# A helical minibinder against a ClbS/DfsB family protein

The starting design was a minibinder of 75 residues, directed at a ClbS/DfsB family four-helix bundle protein from Candidatus Saccharibacteria. All structures and binding outcomes here were computed predictions, and none came from an experiment.

Target sequence: MPIPAHKSALQHAIRHECAALWPLLEAAAPWADELVLPGQIKGTMMNPHQLASYLLGWATTVLEWGSEYHQTHMVPTIITTGYGAVAQKFYMQYADIAYGAVLTKLDEAVAAIDQLIEQTSEDDLYRVVWYRTKTSGREYTMARIIELNTVAPLRNAHGRLRKAMEEREDEHATKRSFA

Starting binder sequence: SLEEFIRRFKAMSPKRQRYALIFLAAFLLAGGDGDDDSENDQLAKFLKSLVGDPDINAALDFAIEFYRYIKKEAQ

This is the structural model for those sequences.
Amino acid sequence: MPIPAHKSALQHAIRHECAALWPLLEAAAPWADELVLPGQIKGTMMNPHQLASYLLGWATTVLEWGSEYHQTHMVPTIITTGYGAVAQKFYMQYADIAYGAVLTKLDEAVAAIDQLIEQTSEDDLYRVVWYRTKTSGREYTMARIIELNTVAPLRNAHGRLRKAMEEREDEHATKRSFA
Amino acid sequence: SLEEFIRRFKAMSPKRQRYALIFLAAFLLAGGDGDDDSENDQLAKFLKSLVGDPDINAALDFAIEFYRYIKKEAQ
Repeated sequence: MPIPAHKSALQHAIRHECAALWPLLEAAAPWADELVLPGQIKGTMMNPHQLASYLLGWATTVLEWGSEYHQTHMVPTIITTGYGAVAQKFYMQYADIAYGAVLTKLDEAVAAIDQLIEQTSEDDLYRVVWYRTKTSGREYTMARIIELNTVAPLRNAHGRLRKAMEEREDEHATKRSFA
Repeated sequence: SLEEFIRRFKAMSPKRQRYALIFLAAFLLAGGDGDDDSENDQLAKFLKSLVGDPDINAALDFAIEFYRYIKKEAQ
């Protein structure tokens, strides 16, 4: 599972996945609090409002880590476990913010991540280790951390939301057939 | 002790109880989930640094304590 090989490829991947997802996020607005899709933990469920909040929470976190790195010249302490609890905290954090406002904030955060990458050197993105796993010693660079918290969740969100919306349409078509 | 956790839970508002159960379930189902006390401490700090609704943060503190208790008793 290779990450984008260089800075501009990473920026392109983020923009590509966001652009693919965006029409589905907008189309889901009428049932943002009602449509059910698989959650971030196996066996749990979420709605599009929670999905958008999850994506926004991680995008904001990436920006905070990037800002800390640039301000301090030290690798920040990142989170590599507990993603289920993190998802729940993000859902709660944005629960009282309207879905459209969450989408606006997400768009702004993705644009800000593009600028973060633009302002970060290739060496800082691809040669500085941000995390090393305890068991295998696998090293994760800043670019890998950004990819895992942007490209991958955007792509995953696209697949989940597309499937949930297709299943909703199939259910409506089936009910009309029997009427 | 378990009795102390139950007493603390019963004393919470319904909103805080709901949040506490959600966090505890999240920890139990997929891990909140550093098996290492250091990773759990870092996760707790991170979660508390996010937006500071007092009920969310109090529920989180309780859920982390209770999860650690449950995990310790299962060993």

The binder's second and third helices lay against the target's helical stretch from Ala85 to Met92, with the third also reaching target Thr61, Thr77, Ile79 and Gly82. Binder Asp36 and Glu39 formed salt bridges with target Lys134, and the fourth helix met target Lys89 and Met92. Each variant carried one substitution in the binder and was compared with its parent, the best design up to that point.

## The helical face and the rim at target Lys134

The substitution p.Leu43Ile altered a third-helix leucine that rested on target Ile79 and Gly82. It was predicted to impair binding, and no reliable pose emerged. Isoleucine branches closer to the backbone than leucine, which may have spoiled the fit despite their equal size.

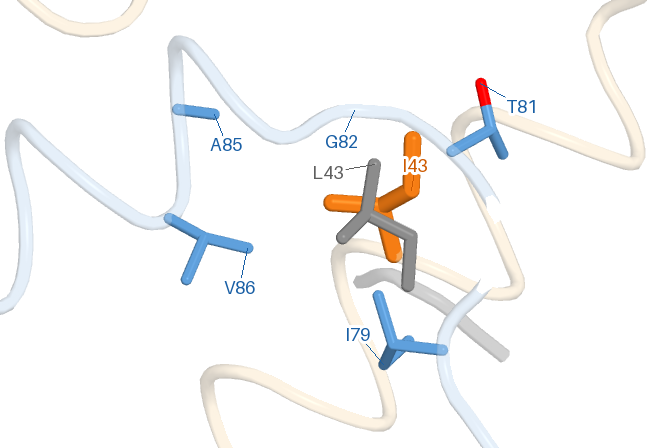
Binder p.Leu43Ile near target Ile79, Gly82 and Val86, with the old side chain gray, the new one orange and target residues blue. In every panel, a dashed line is a polar contact in that particular model; only those that persist from model to model count as bonds in the text.

In the fourth helix, p.Ile56Val shortened a side chain lying against target Lys89 and Met92. The variant scored below the parent and could not be placed with confidence. Valine may have lacked the reach to cover these residues.

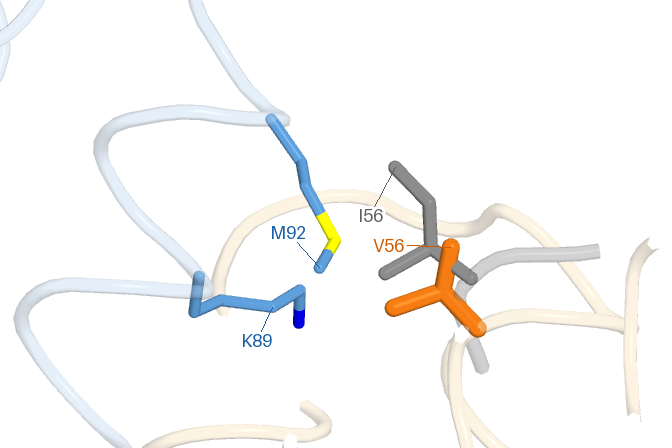
Binder p.Ile56Val beside target Lys89 and Met92.

With p.Glu39Trp, an aromatic ring replaced the third-helix glutamate paired with target Lys134. The result was a large predicted loss, with no dependable pose. Tryptophan cannot form that salt bridge, and its bulk may have been hard to accommodate.

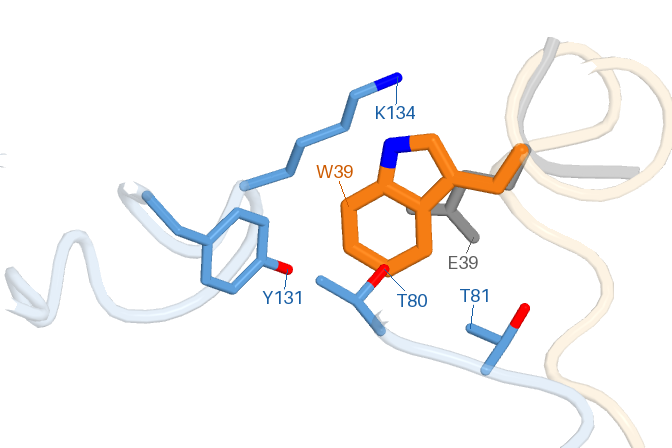
Binder p.Glu39Trp with target Thr80, Thr81, Tyr131 and Lys134.

Binder Phe23, in the second helix, covered target Gln88, Lys89 and Met92. The p.Phe23Val variant was expected to be a much weaker binder, and its position was uncertain. Valine probably left exposed much of the surface that the ring had buried.

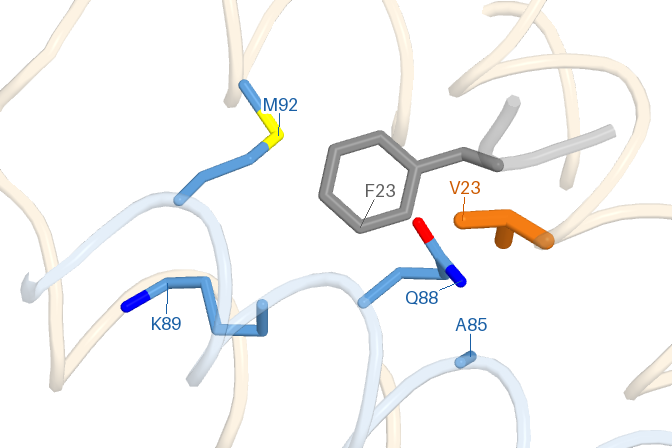
Binder p.Phe23Val near target Ala85, Gln88, Lys89 and Met92.

Next, p.Glu39Arg reversed the charge facing target Lys134. It scored far below the parent, without a convincing pose. This parent may have relied on the salt bridge, which the large, positive arginine could not replace.

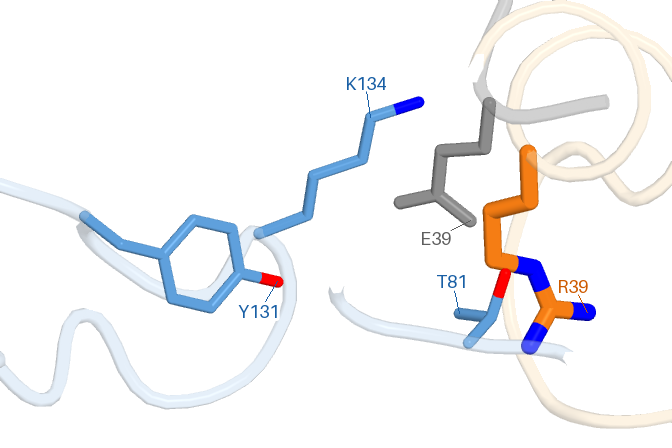
Binder p.Glu39Arg with target Thr81, Tyr131 and Lys134.

## The binder's acidic loop and fourth helix

The substitution p.Asp35Glu lengthened a loop residue that had no consistent contact with the target. It was predicted to improve binding, and the variant became the parent. Glu35 hydrogen-bonded to target Tyr131 and Thr135 and to the backbone of Lys134 and Thr135, while lying against Thr133 and Lys134. Binder Asp33 also gained a backbone hydrogen bond to target Thr81. The extra methylene apparently brought the same negative charge within reach of these partners.

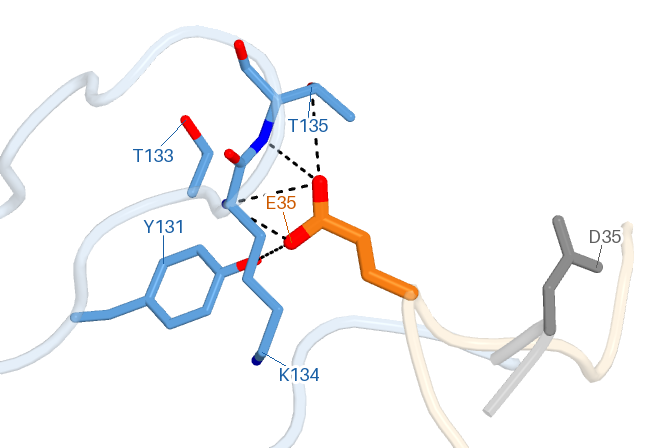
Binder p.Asp35Glu near target Tyr131, Thr133, Lys134 and Thr135, with the two designs superimposed.

Then p.Ile56Gln put an amide in place of the isoleucine resting on target Lys89 and Met92. This brought a predicted gain and was carried forward alongside Glu35. Gln56 kept the Met92 contact and hydrogen-bonded to Lys89. Binder Leu29 met target Ile41, although binder Leu47 and Leu50 lost backbone hydrogen bonds to Lys89. Glutamine plausibly offered the reach that valine lacked, together with a polar tip suited to lysine.

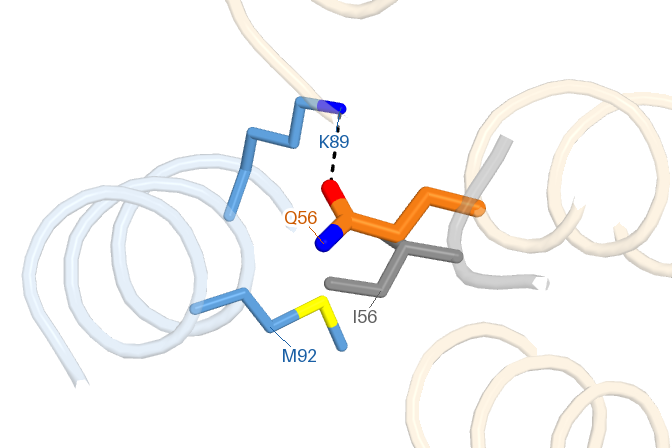
Binder p.Ile56Gln beside target Lys89 and Met92.

## Around the target's Thr81 and Ala85

Binder Leu43, now against target Thr81 and Gly82, was enlarged by p.Leu43Phe. The variant was expected to bind far more weakly and gave no trustworthy pose. Together with the isoleucine result, this suggested a close fit to leucine's particular shape.

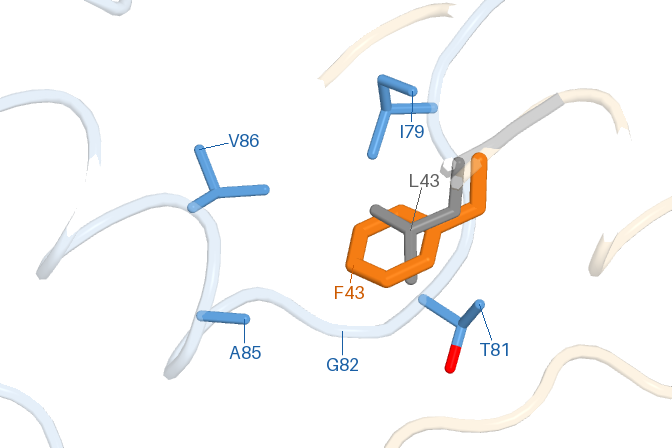
Binder p.Leu43Phe near target Ile79, Thr81, Gly82, Ala85 and Val86.

The substitution p.Ala26Phe added a ring where the second helix touched target Ala85. A large predicted loss followed. Phe26 reached target Ile41, Thr44, Gly84 and Gln88, and binder Glu39 and Leu50 bonded to target Lys134 and Lys89, respectively. However, binder Leu29 left target Ile41, and Asp33 and Glu35 lost their hydrogen bonds to target Thr81 and Tyr131. The ring probably disturbed the seating of the helix and adjoining loop.

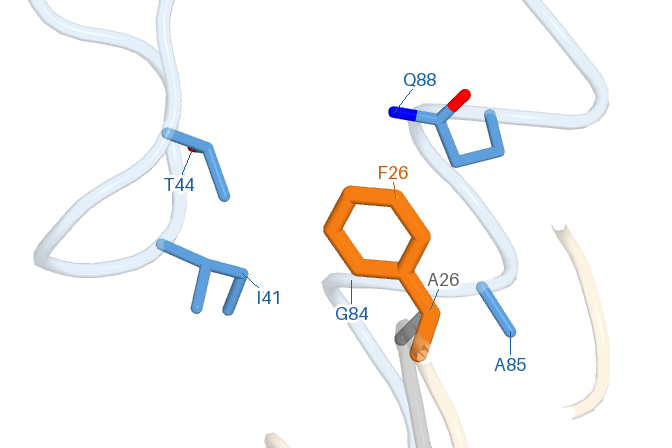
Binder p.Ala26Phe among target Ile41, Thr44, Gly84, Ala85 and Gln88.

In that loop, p.Asp33Tyr replaced the residue with a backbone hydrogen bond to target Thr81. It scored below the parent. Tyr33 found no lasting contact, and binder Glu35 lost its interactions with target Tyr131, Thr133 and the Lys134 backbone. Aspartate may have helped shape the loop that positioned Glu35.

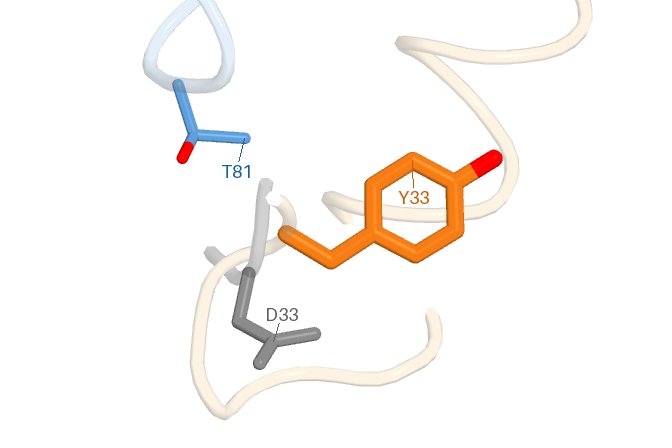
Binder p.Asp33Tyr beside target Thr81.

## The edges of the interface

Binder Tyr19, in the second helix, lay against target Met92. Exchanging it through p.Tyr19Glu was predicted to impair binding severely. Glu19 still touched Met92, and binder Glu39 paired with target Lys134, but Glu35 lost the same interactions as in the previous variant. A carboxylate was probably a poor cover for methionine, though the local contact did not explain the distant changes.

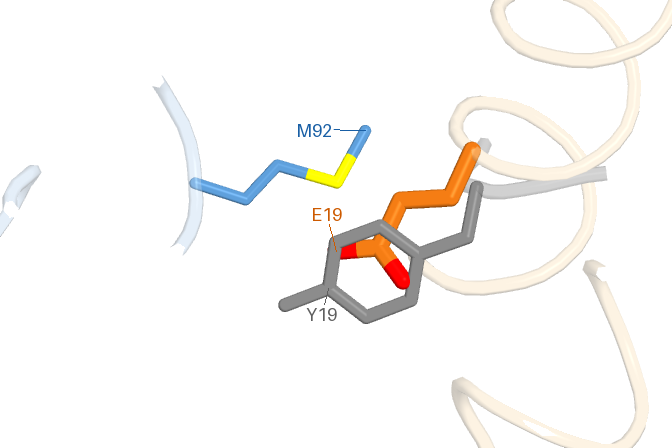
Binder p.Tyr19Glu beside target Met92.

In this parent, binder Glu39 hydrogen-bonded to target Thr80 and Tyr131 and leaned on Tyr131. The p.Glu39Lys variant scored about level with the parent and was not kept. Lys39 retained a hydrogen bond to Tyr131. Binder Tyr19, Ile22 and Phe23 left target Met92, while Ile22 reached target Ile41 and both Ile22 and Phe23 met Ala85. Tryptophan and arginine had been tested before Glu35 engaged the Lys134 region, so the charge at position 39 may since have become less important.

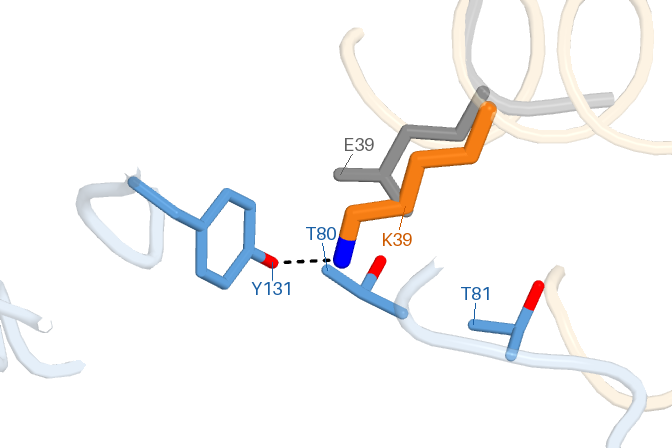
Binder p.Glu39Lys with target Thr80, Thr81 and Tyr131.

The substitution p.Ala30Trp enlarged a second-helix residue touching target Ile41. It produced a predicted loss. Trp30 contacted target Ile41 and Thr44 and hydrogen-bonded to the Lys42 backbone, but binder Leu29 lost Ile41 and Glu35 lost its bond to target Tyr131. As at position 26, added bulk seemed to displace useful contacts.

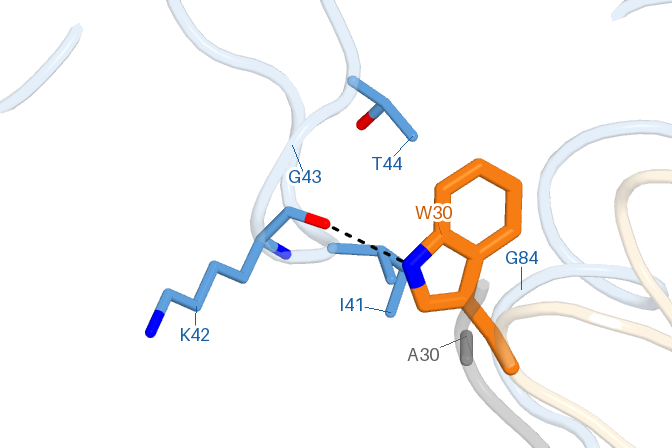
Binder p.Ala30Trp near target Ile41, Lys42, Gly43, Thr44 and Gly84.

## The third helix and the loop beyond it

Binder Phe46 nestled among target Thr61, Ile79, Val86 and Phe90. The p.Phe46Ser variant scored far below the parent. Ser46 kept only Ile79, and the binder shifted: Phe27 left target Ala85, and Leu29 and Ala30 left target Ile41. New contacts, including a salt bridge from binder Lys15 to target Asp96, did not compensate. The ring had probably anchored the helix in this largely hydrophobic pocket.

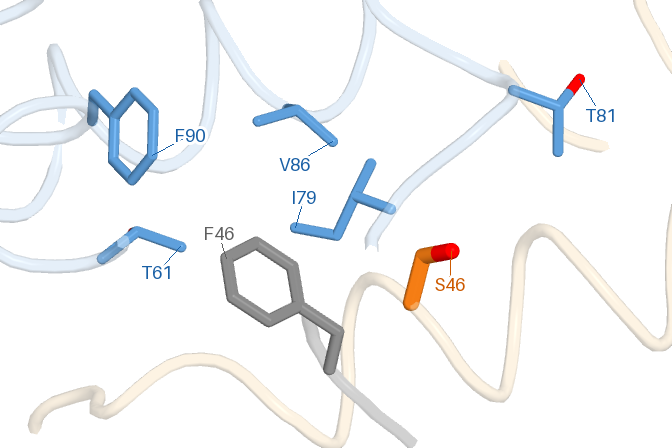
Binder p.Phe46Ser among target Thr61, Ile79, Thr81, Val86 and Phe90.

In the following loop, p.Val51Ser changed a residue that only grazed target Lys89 and Gln93. The variant was expected to be a stronger binder and became the parent. Ser51 merely brushed Lys89, but binder Leu47 regained its backbone hydrogen bond to that lysine. A smaller, polar residue may have let the helix end settle, though its own contacts explained little.

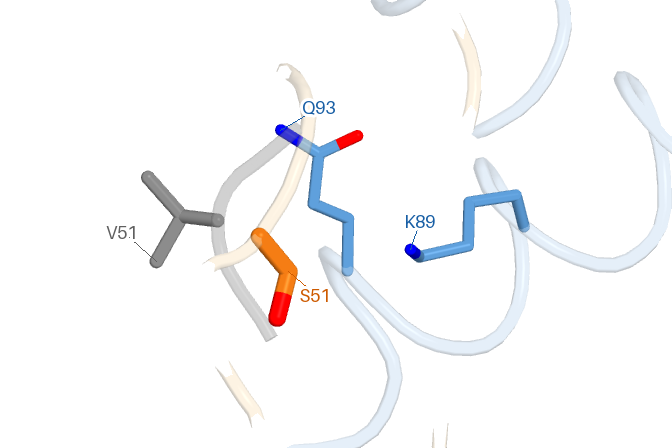
Binder p.Val51Ser near target Lys89 and Gln93.

Besides making that backbone bond, binder Leu47 lay against target Ala85, Val86 and Lys89. Introducing a charge there with p.Leu47Asp caused a large predicted loss, and the pose could not be determined reliably. Burying a carboxylate against this mostly nonpolar surface was probably costly, even with a lysine nearby.

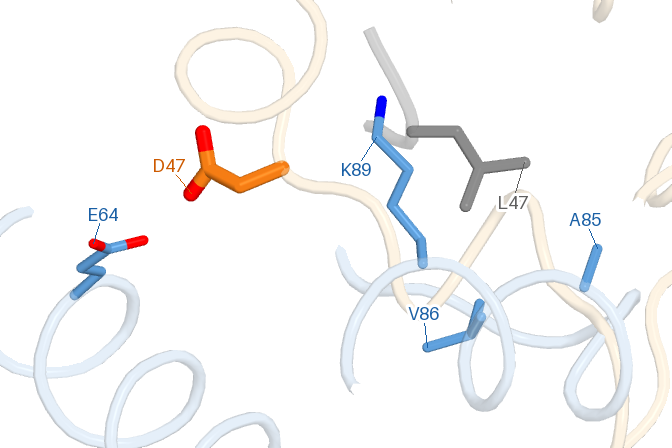
Binder p.Leu47Asp near target Glu64, Ala85, Val86 and Lys89, with the two designs superimposed.

## What the target favored

The best design combined p.Asp35Glu, p.Ile56Gln and p.Val51Ser. It scored far above the starting design, with a confidently predicted interface.

Final binder sequence: SLEEFIRRFKAMSPKRQRYALIFLAAFLLAGGDGEDDSENDQLAKFLKSLSGDPDQNAALDFAIEFYRYIKKEAQ

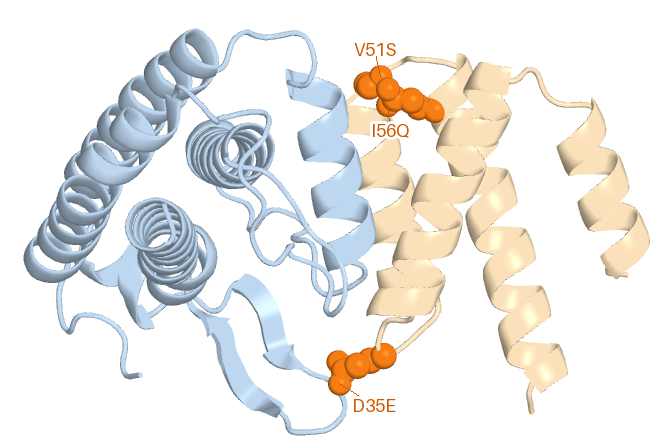
The final complex, with the target pale blue, the binder pale orange and side chains differing from the start shown as orange spheres.

The predictions favored a closely fitted hydrophobic center: binder Phe46 in the target pocket around Val86 and Phe90, Leu43 against Gly82, Leu47 over Ala85 and Val86, and aromatic Tyr19 and Phe23 on Met92. Small side chains were preferred at binder positions 26 and 30, facing target Ala85 and Ile41.

Around that center, they favored polar residues of suitable length: binder Glu35 reaching the target's Tyr131 to Thr135 segment, Asp33 in the same binder loop, Gln56 meeting target Lys89, and a small Ser51 nearby. Binder position 39 tolerated lysine in a parent carrying Glu35, whereas tryptophan and arginine fared poorly in the starting design. The predictions argued against shrinking the aromatic anchors, reshaping Leu43, placing acids on the hydrophobic face, or adding large rings that gained contacts at their neighbors' expense.